# Tuning a minibinder against a MarR family regulator

The target is a MarR family winged helix-turn-helix transcriptional regulator from Arthrobacter zhaoguopingii, possibly just one domain of it.

Target sequence: MRTPPSYFTNEELRAWGGFLKLNARITTELSLALESSLRLRLVEYEVLLKLATSPEGSLPMSRLAERSYLTLSQSGLSRLVERLRSRGLLTRETCETGDRRSVMVTITPQGRALWEKASAAHAARVRELFLNQLEPEELSGLGDLWQRVLARYDME

Starting binder, 64 residues: QSAAEDRLIKLWEEWDRLQVEYAEALADTDDDDDYEIRIYFNNKFADLIDKLEEANAEYQKEQQ

In silico complex, binder last:
Amino acid sequence: MRTPPSYFTNEELRAWGGFLKLNARITTELSLALESSLRLRLVEYEVLLKLATSPEGSLPMSRLAERSYLTLSQSGLSRLVERLRSRGLLTRETCETGDRRSVMVTITPQGRALWEKASAAHAARVRELFLNQLEPEELSGLGDLWQRVLARYDME
Amino acid sequence: QSAAEDRLIKLWEEWDRLQVEYAEALADTDDDDDYEIRIYFNNKFADLIDKLEEANAEYQKEQQ
């Protein structure tokens, strides 16, 4: 049985494919930069970022899992958190409330210091790899485009 | 059916097969930290997109 040979127009494939290619290439380069300079994996940086920008530097383990851009399994996230804990970058505490059991994760001062250093290096690399490739009008237009497309995911 | 059409079909079949391989690699890892697996396969998909763009452009040109 023959399937249609093309599911996309050339414009559609360039737009969608461009998104996929940029994500793969930029993620690879950002990961290499963080690992080489700070011995920090990109997924570990993401965890520190989420904690550092949360109230009191704390989140339940379940909240860390909800919005992972790197799509870790729950057991994978738990092991990653334990590695960061063993490095002194975060703490974890098991809490029981009624019949519920939860794990709270909190960034430490050492974790926040590493996150701040990593954030500066990360921002510089993001500019080099992506943002500096855009003319000012393109940058502004891209921001507007993202806002419009991402509105379908608005859970207000 | 043209050579461009056949190439495009084969590339989409390769995409589907790569998706299966990716799912199997994620399921088979002894380490639930799948970071390296994700980077490897995402770059494989990116390489395949380059080929798909070429084949799609050639196929679309033939339809005119």

The site runs from the target's N-terminal loop, along the helix bearing L13 and K21, to the regions around R41 and S73. All structures and outcomes here come from computer models, and none has been checked by experiment.

Each mutant is built on the working design, the best so far, and compared with it. Residues belong to the binder unless marked as the target's.

## 1. D34->E and Y35->E

D34 grazes target T71 and L72, while Y35 lies against target R41, L42 and V43. What happens when both become glutamate?

The mutant is predicted to bind better and becomes the working design. E34 still makes little contact. E35 keeps tyrosine's hydrogen bonds to target S31 and the L42 backbone and adds one to the V43 backbone. Its charge may also suit target R41.

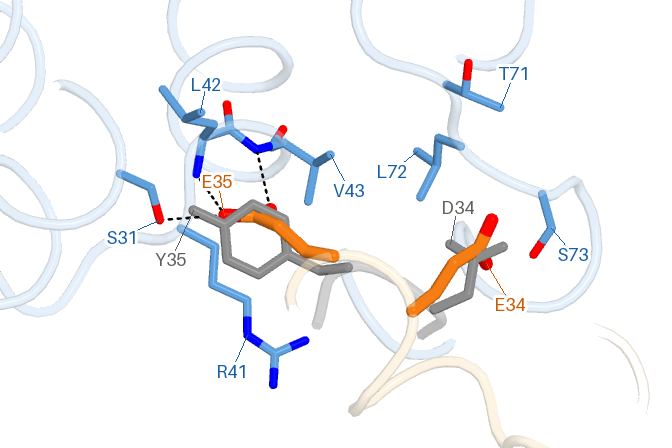
Y35->E and D34->E near target S31, R41, V43 and T71, with old side chains gray, new ones orange and target residues blue. These views use one predicted model apiece and draw its polar contacts as dashes; the discussion ignores those that don't recur across predictions.

## 2. D50->E and E53->I

Both original residues, on the second helix, form salt bridges with target K21. How do a longer acid and a hydrophobic side chain fare?

Predicted binding is much worse. I53 packs against target L13 and R14, but both bridges disappear, a likely cause.

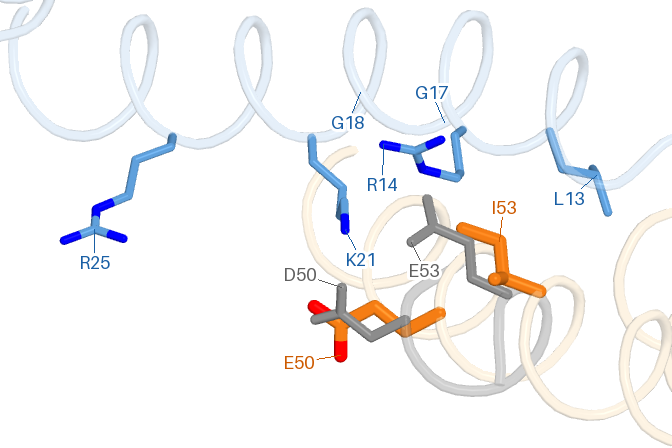
E53->I and D50->E beside target L13, R14 and K21.

## 3. E5->I and D32->E

E5 has no lasting contact, and D32, in the loop, pairs with target R83. Does this mutant gain or lose?

It is predicted to bind worse. I5 only brushes target Y7, and E32 loses the salt bridge, perhaps because the extra carbon misplaces its charge.

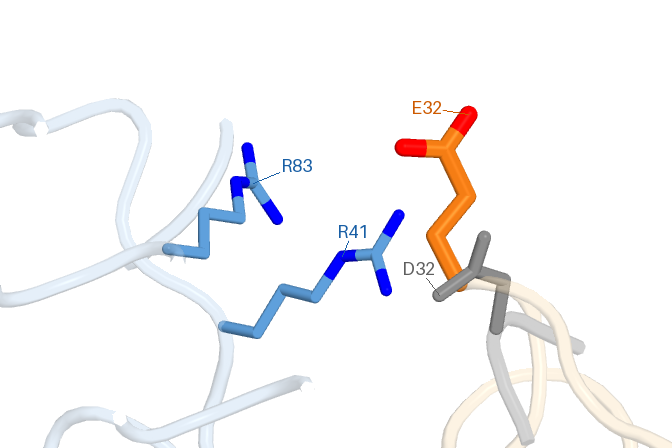
D32->E with target R41 and R83.

## 4. L8->F and E35->W

L8 rests on target S6, and E35 hydrogen-bonds to the target backbone at L42 and V43. What do aromatic rings bring?

This mutant is expected to bind far worse. F8 shifts to target P5. W35 reaches target T27 but gives up those backbone bonds, which its ring cannot accept.

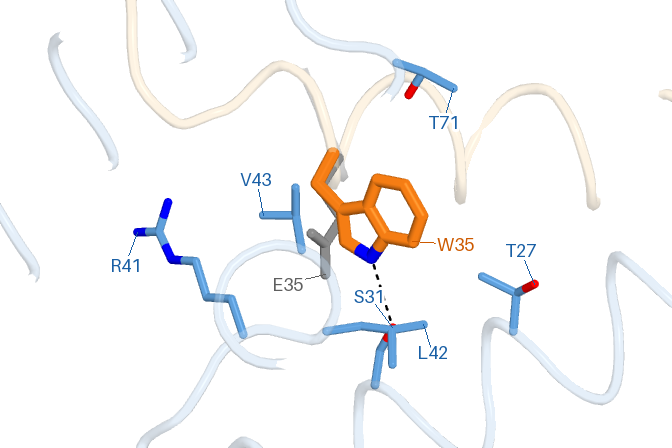
E35->W among target T27, S31, R41, L42 and V43.

## 5. E5->Y and L8->T

On the first helix, E5 is free and L8 touches target S6. What if one grows and the other shrinks?

The model predicts worse binding. Y5 packs against target P4 and P5, but T8 loses touch and N56 loses hydrogen bonds to target S6 and F8, suggesting this end sits less snugly.

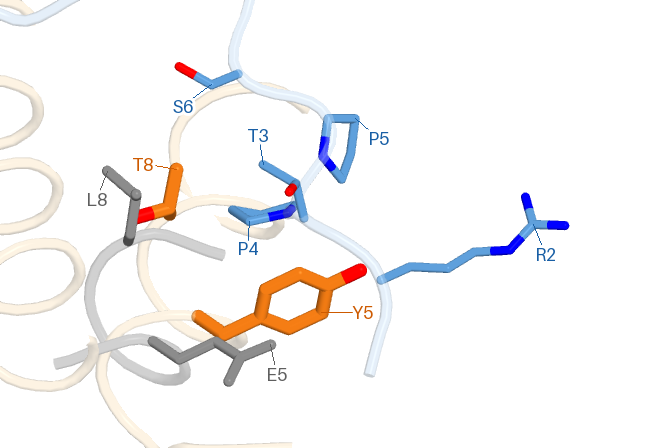
E5->Y and L8->T beside target P4, P5 and S6.

## 6. D31->G and E53->D

D31 bonds to target S73, S75, G76 and R79. E53 touches target L13 and pairs with target K21. Can both be trimmed?

The pair is predicted to bind worse. G31 makes no steady contact, and D53 keeps its salt bridge but leaves target L13. Either loss could matter.

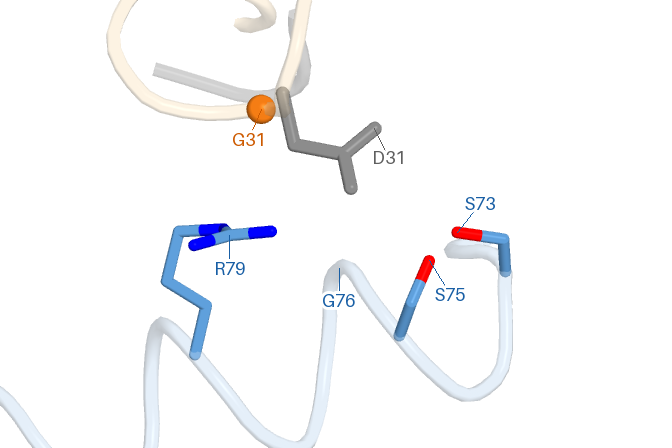
D31->G near target S73, S75, G76 and R79.

## 7. Y59->R and Q60->N

Near the binder's end, Y59 contacts target P5, and Q60 contacts target S6 and N10. How does this pair do?

Binding is predicted to be worse. R59 finds target Y7, but the shorter N60 hardly reaches target N10. Lost contacts with target S6 may contribute.

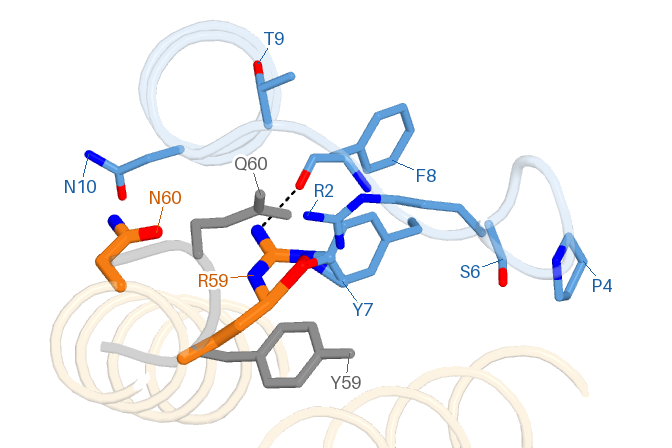
Y59->R and Q60->N near target S6, Y7 and N10.

## 8. R38->H and Q60->E

R38 lies against target T71, and Q60 hydrogen-bonds to target S6. What follows from making the binder more negative here?

Predicted binding is about the same, so the working design stays. H38 bonds to the backbone of target T71, and E60 to target N10, apparently an even exchange.

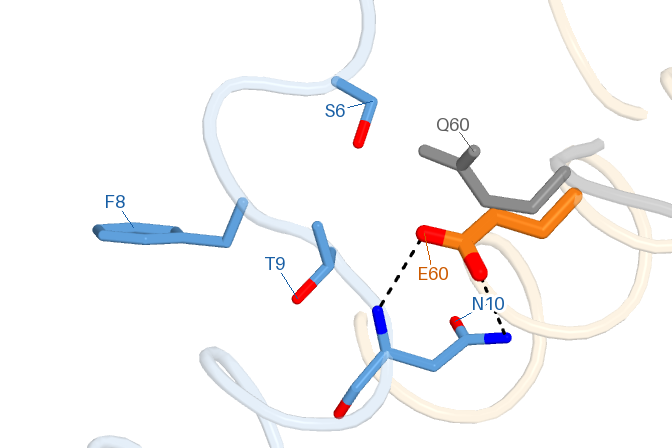
Q60->E with target S6, F8, T9 and N10.

## 9. E36->Y and I49->M

E36 has no steady partner, while I49 covers target G17, L20 and K21. What do a ring and an unbranched side chain change?

The mutant is predicted to bind better, and both substitutions carry forward. Y36 hydrogen-bonds to target E35 and packs against target R41. Flexible M49 settles over target L13, W16 and G17. Either new patch could explain the gain.

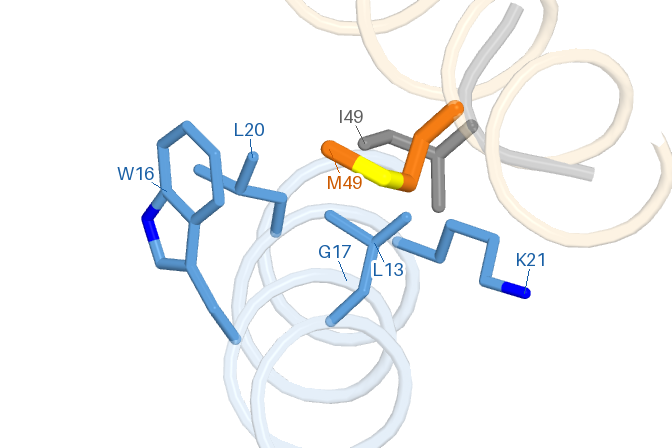
I49->M over target L13, W16, G17, L20 and K21.

## 10. E34->N and E53->T

E34 skims target T71 and L72, and E53 engages target L13 and K21. Will neutral residues serve?

The prediction is for worse binding. N34 loses contact, and T53 has neither the charge nor the reach to pair with target K21, the likelier cost.

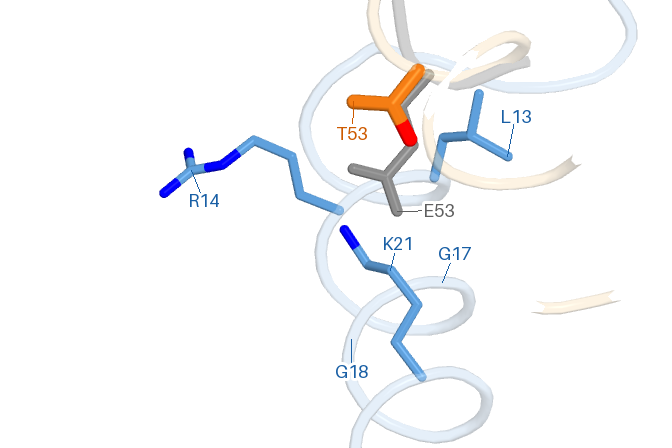
E53->T near target L13, R14 and K21.

## 11. E35->W and M49->Y

E35 bonds to the target backbone at L42 and V43, and M49 covers target L13, W16 and G17. How are larger side chains received?

They are predicted to bind much worse. Both rings add contacts, but W35 again drops the backbone bonds and W12 leaves target L13. The bulk may disturb neighboring packing.

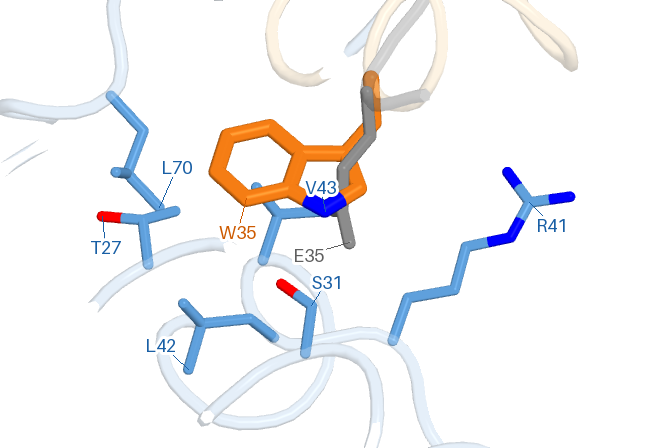
E35->W among target T27, R41, L42, V43 and L70.

## 12. D31->G and R38->H

D31 now contacts target G76 and R79, and R38 bonds to the backbone of target T71. What do these familiar substitutions do together?

This mutant is predicted to bind better and becomes the working design. G31 gives up the salt bridge to target R79, but H38 adds packing against target L70, and E34 gains hydrogen bonds to target S73. Glycine may let the loop resettle, though neither substitution is tested alone.

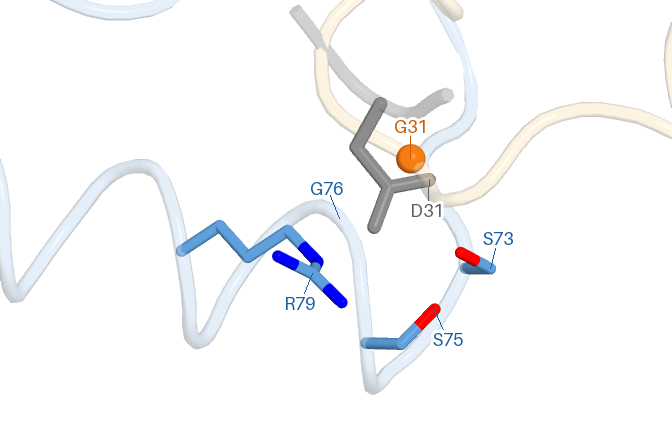
D31->G beside target S73, G76 and R79.

## 13. D50->E and A57->V

D50 pairs with target K21, and A57's backbone bonds to target N10. Does a little more size matter?

Predicted binding is essentially unchanged, and the mutant is set aside. Both interactions survive, suggesting that position 50 can tolerate glutamate while the bridge holds.

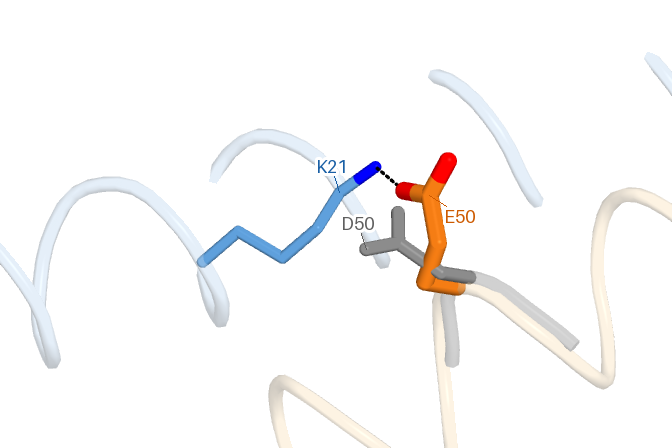
D50->E with target K21.

## 14. E5->V and L52->A

E5 now hydrogen-bonds to target Y7, and L52 grazes target L13. What do small hydrophobic residues do here?

The mutant is predicted to bind far worse. V5 loses its contact, A52 still grazes target L13, and E35 loses a salt bridge it now has with target R41. These changes do not clearly explain so large a drop.

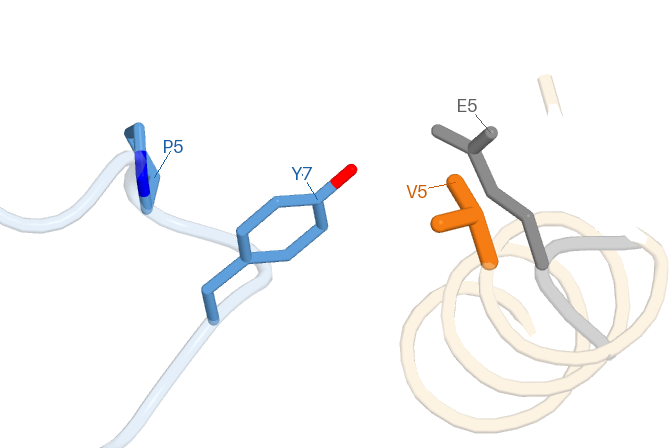
E5->V near target P5 and Y7.

## 15. G31->S and N56->L

G31 lightly touches target G76 and R79. N56 hydrogen-bonds to target N10 and the F8 backbone. How do serine and leucine compare?

Worse binding is predicted. S31 adds little, and L56 packs against target N10 and L13 but cannot replace the amide's hydrogen bonds, a probable cost.

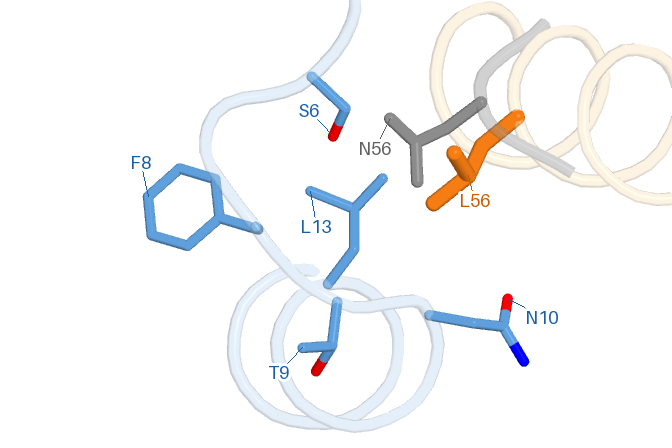
N56->L among target F8, N10 and L13.

## 16. Y36->K and M49->F

Y36 bonds to target E35 and R41, and M49 lies over target L13, W16 and G17. Which way does this mutant go?

It is expected to bind worse. F49 adds target L20, but K36 holds no contact, perhaps repelled by target R41.

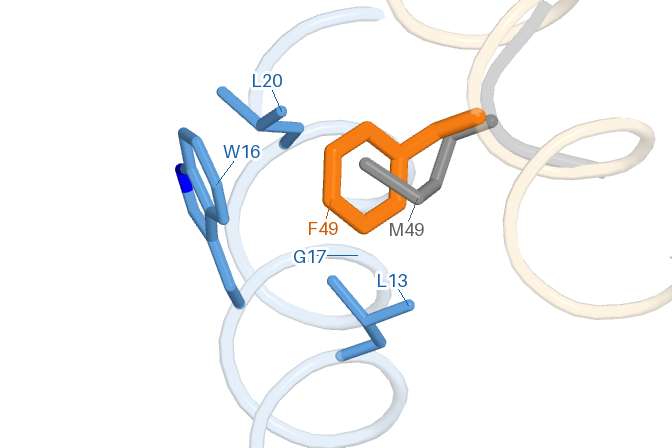
M49->F over target L13, W16, G17 and L20.

## 17. N43->S and A46->I

Midway along the second helix, N43 hydrogen-bonds to target T28, and A46 meets target K21. What comes of redistributing their bulk?

Predicted binding becomes much worse. S43 loses the bond, while I46 spreads onto target A24 and R25. Isoleucine may wedge the helices apart, since I39 also leaves target T27.

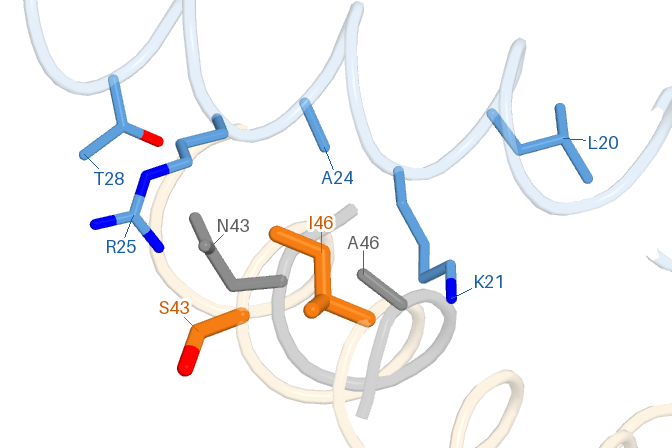
A46->I and N43->S facing target K21, A24, R25 and T28.

## 18. D33->W and Y59->K

D33 makes no lasting contact from the loop, and Y59 packs against target Y7. What is the net effect?

The mutant is predicted to bind worse. W33 finds no partner, and K59 only brushes target S6, so the lost aromatic packing may be responsible.

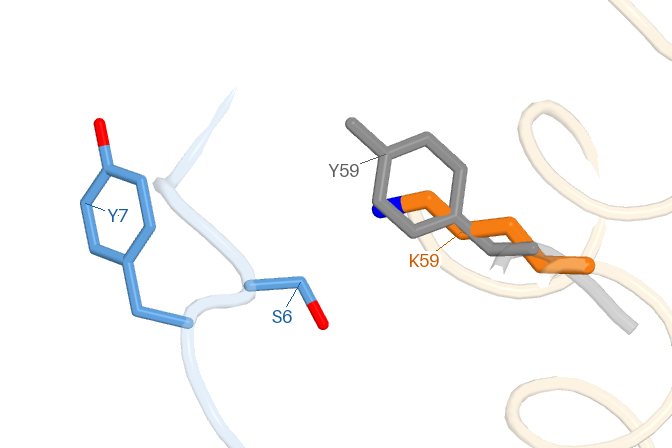
Y59->K near target S6 and Y7.

## 19. M49->F and D50->E

M49 covers target L13, W16 and G17, and D50 pairs with target K21. Can these neighbors grow together?

The model expects worse binding. F49 again reaches target L20, but E50 loses its salt bridge and W12 leaves target L13. Since D50->E was tolerated in mutant 13, the ring is the likelier cause.

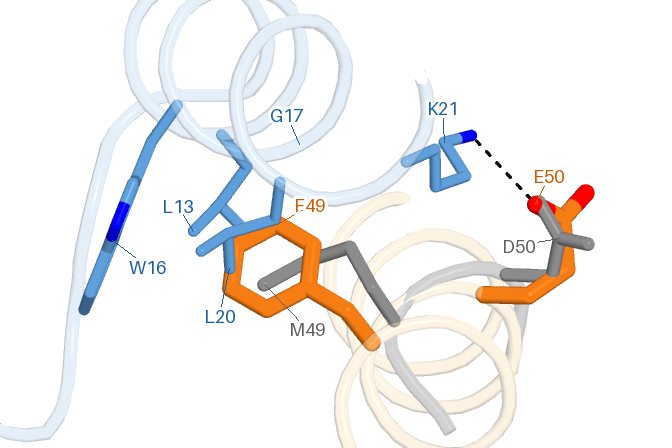
M49->F and D50->E with target L13, W16, L20 and K21.

## What this target wants

The best design is mutant 12, carrying D31->G, D34->E, Y35->E, E36->Y, R38->H and I49->M. It is predicted to bind far better than the start, with a confidently modelled interface.

Final binder: QSAAEDRLIKLWEEWDRLQVEYAEALADTDGDDEEYIHIYFNNKFADLMDKLEEANAEYQKEQQ

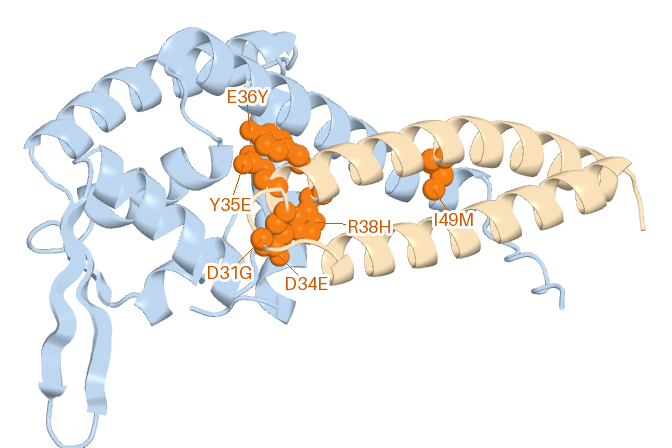
The final complex, with the target pale blue, the binder pale orange and side chains that differ from the start as orange spheres.

Substitutions came in pairs, so preferences at single positions are inferences. The predictions favor acids facing the target's basic residues: D32 at R83, E35 at R41, and D50 and E53 at K21. Every mutant that replaces E53, even with aspartate, is predicted to bind worse.

They also favor hydrogen-bonding side chains: E34 at target S73, Y36 at target E35 and R41, N43 at target T28, and N56 at target F8 and N10. Packing comes from flexible M49 over target L13, W16 and G17, small A46 at target K21, H38 at target L70, and Y59 at target Y7.

The predictions discourage tryptophan at 35, aromatic rings at 49 and basic residues at 36 or 59. Mutants that replace E5 or L8, or shrink L52, also fare worse in the models. Above all, they argue against trading a hydrogen bond or salt bridge for extra bulk.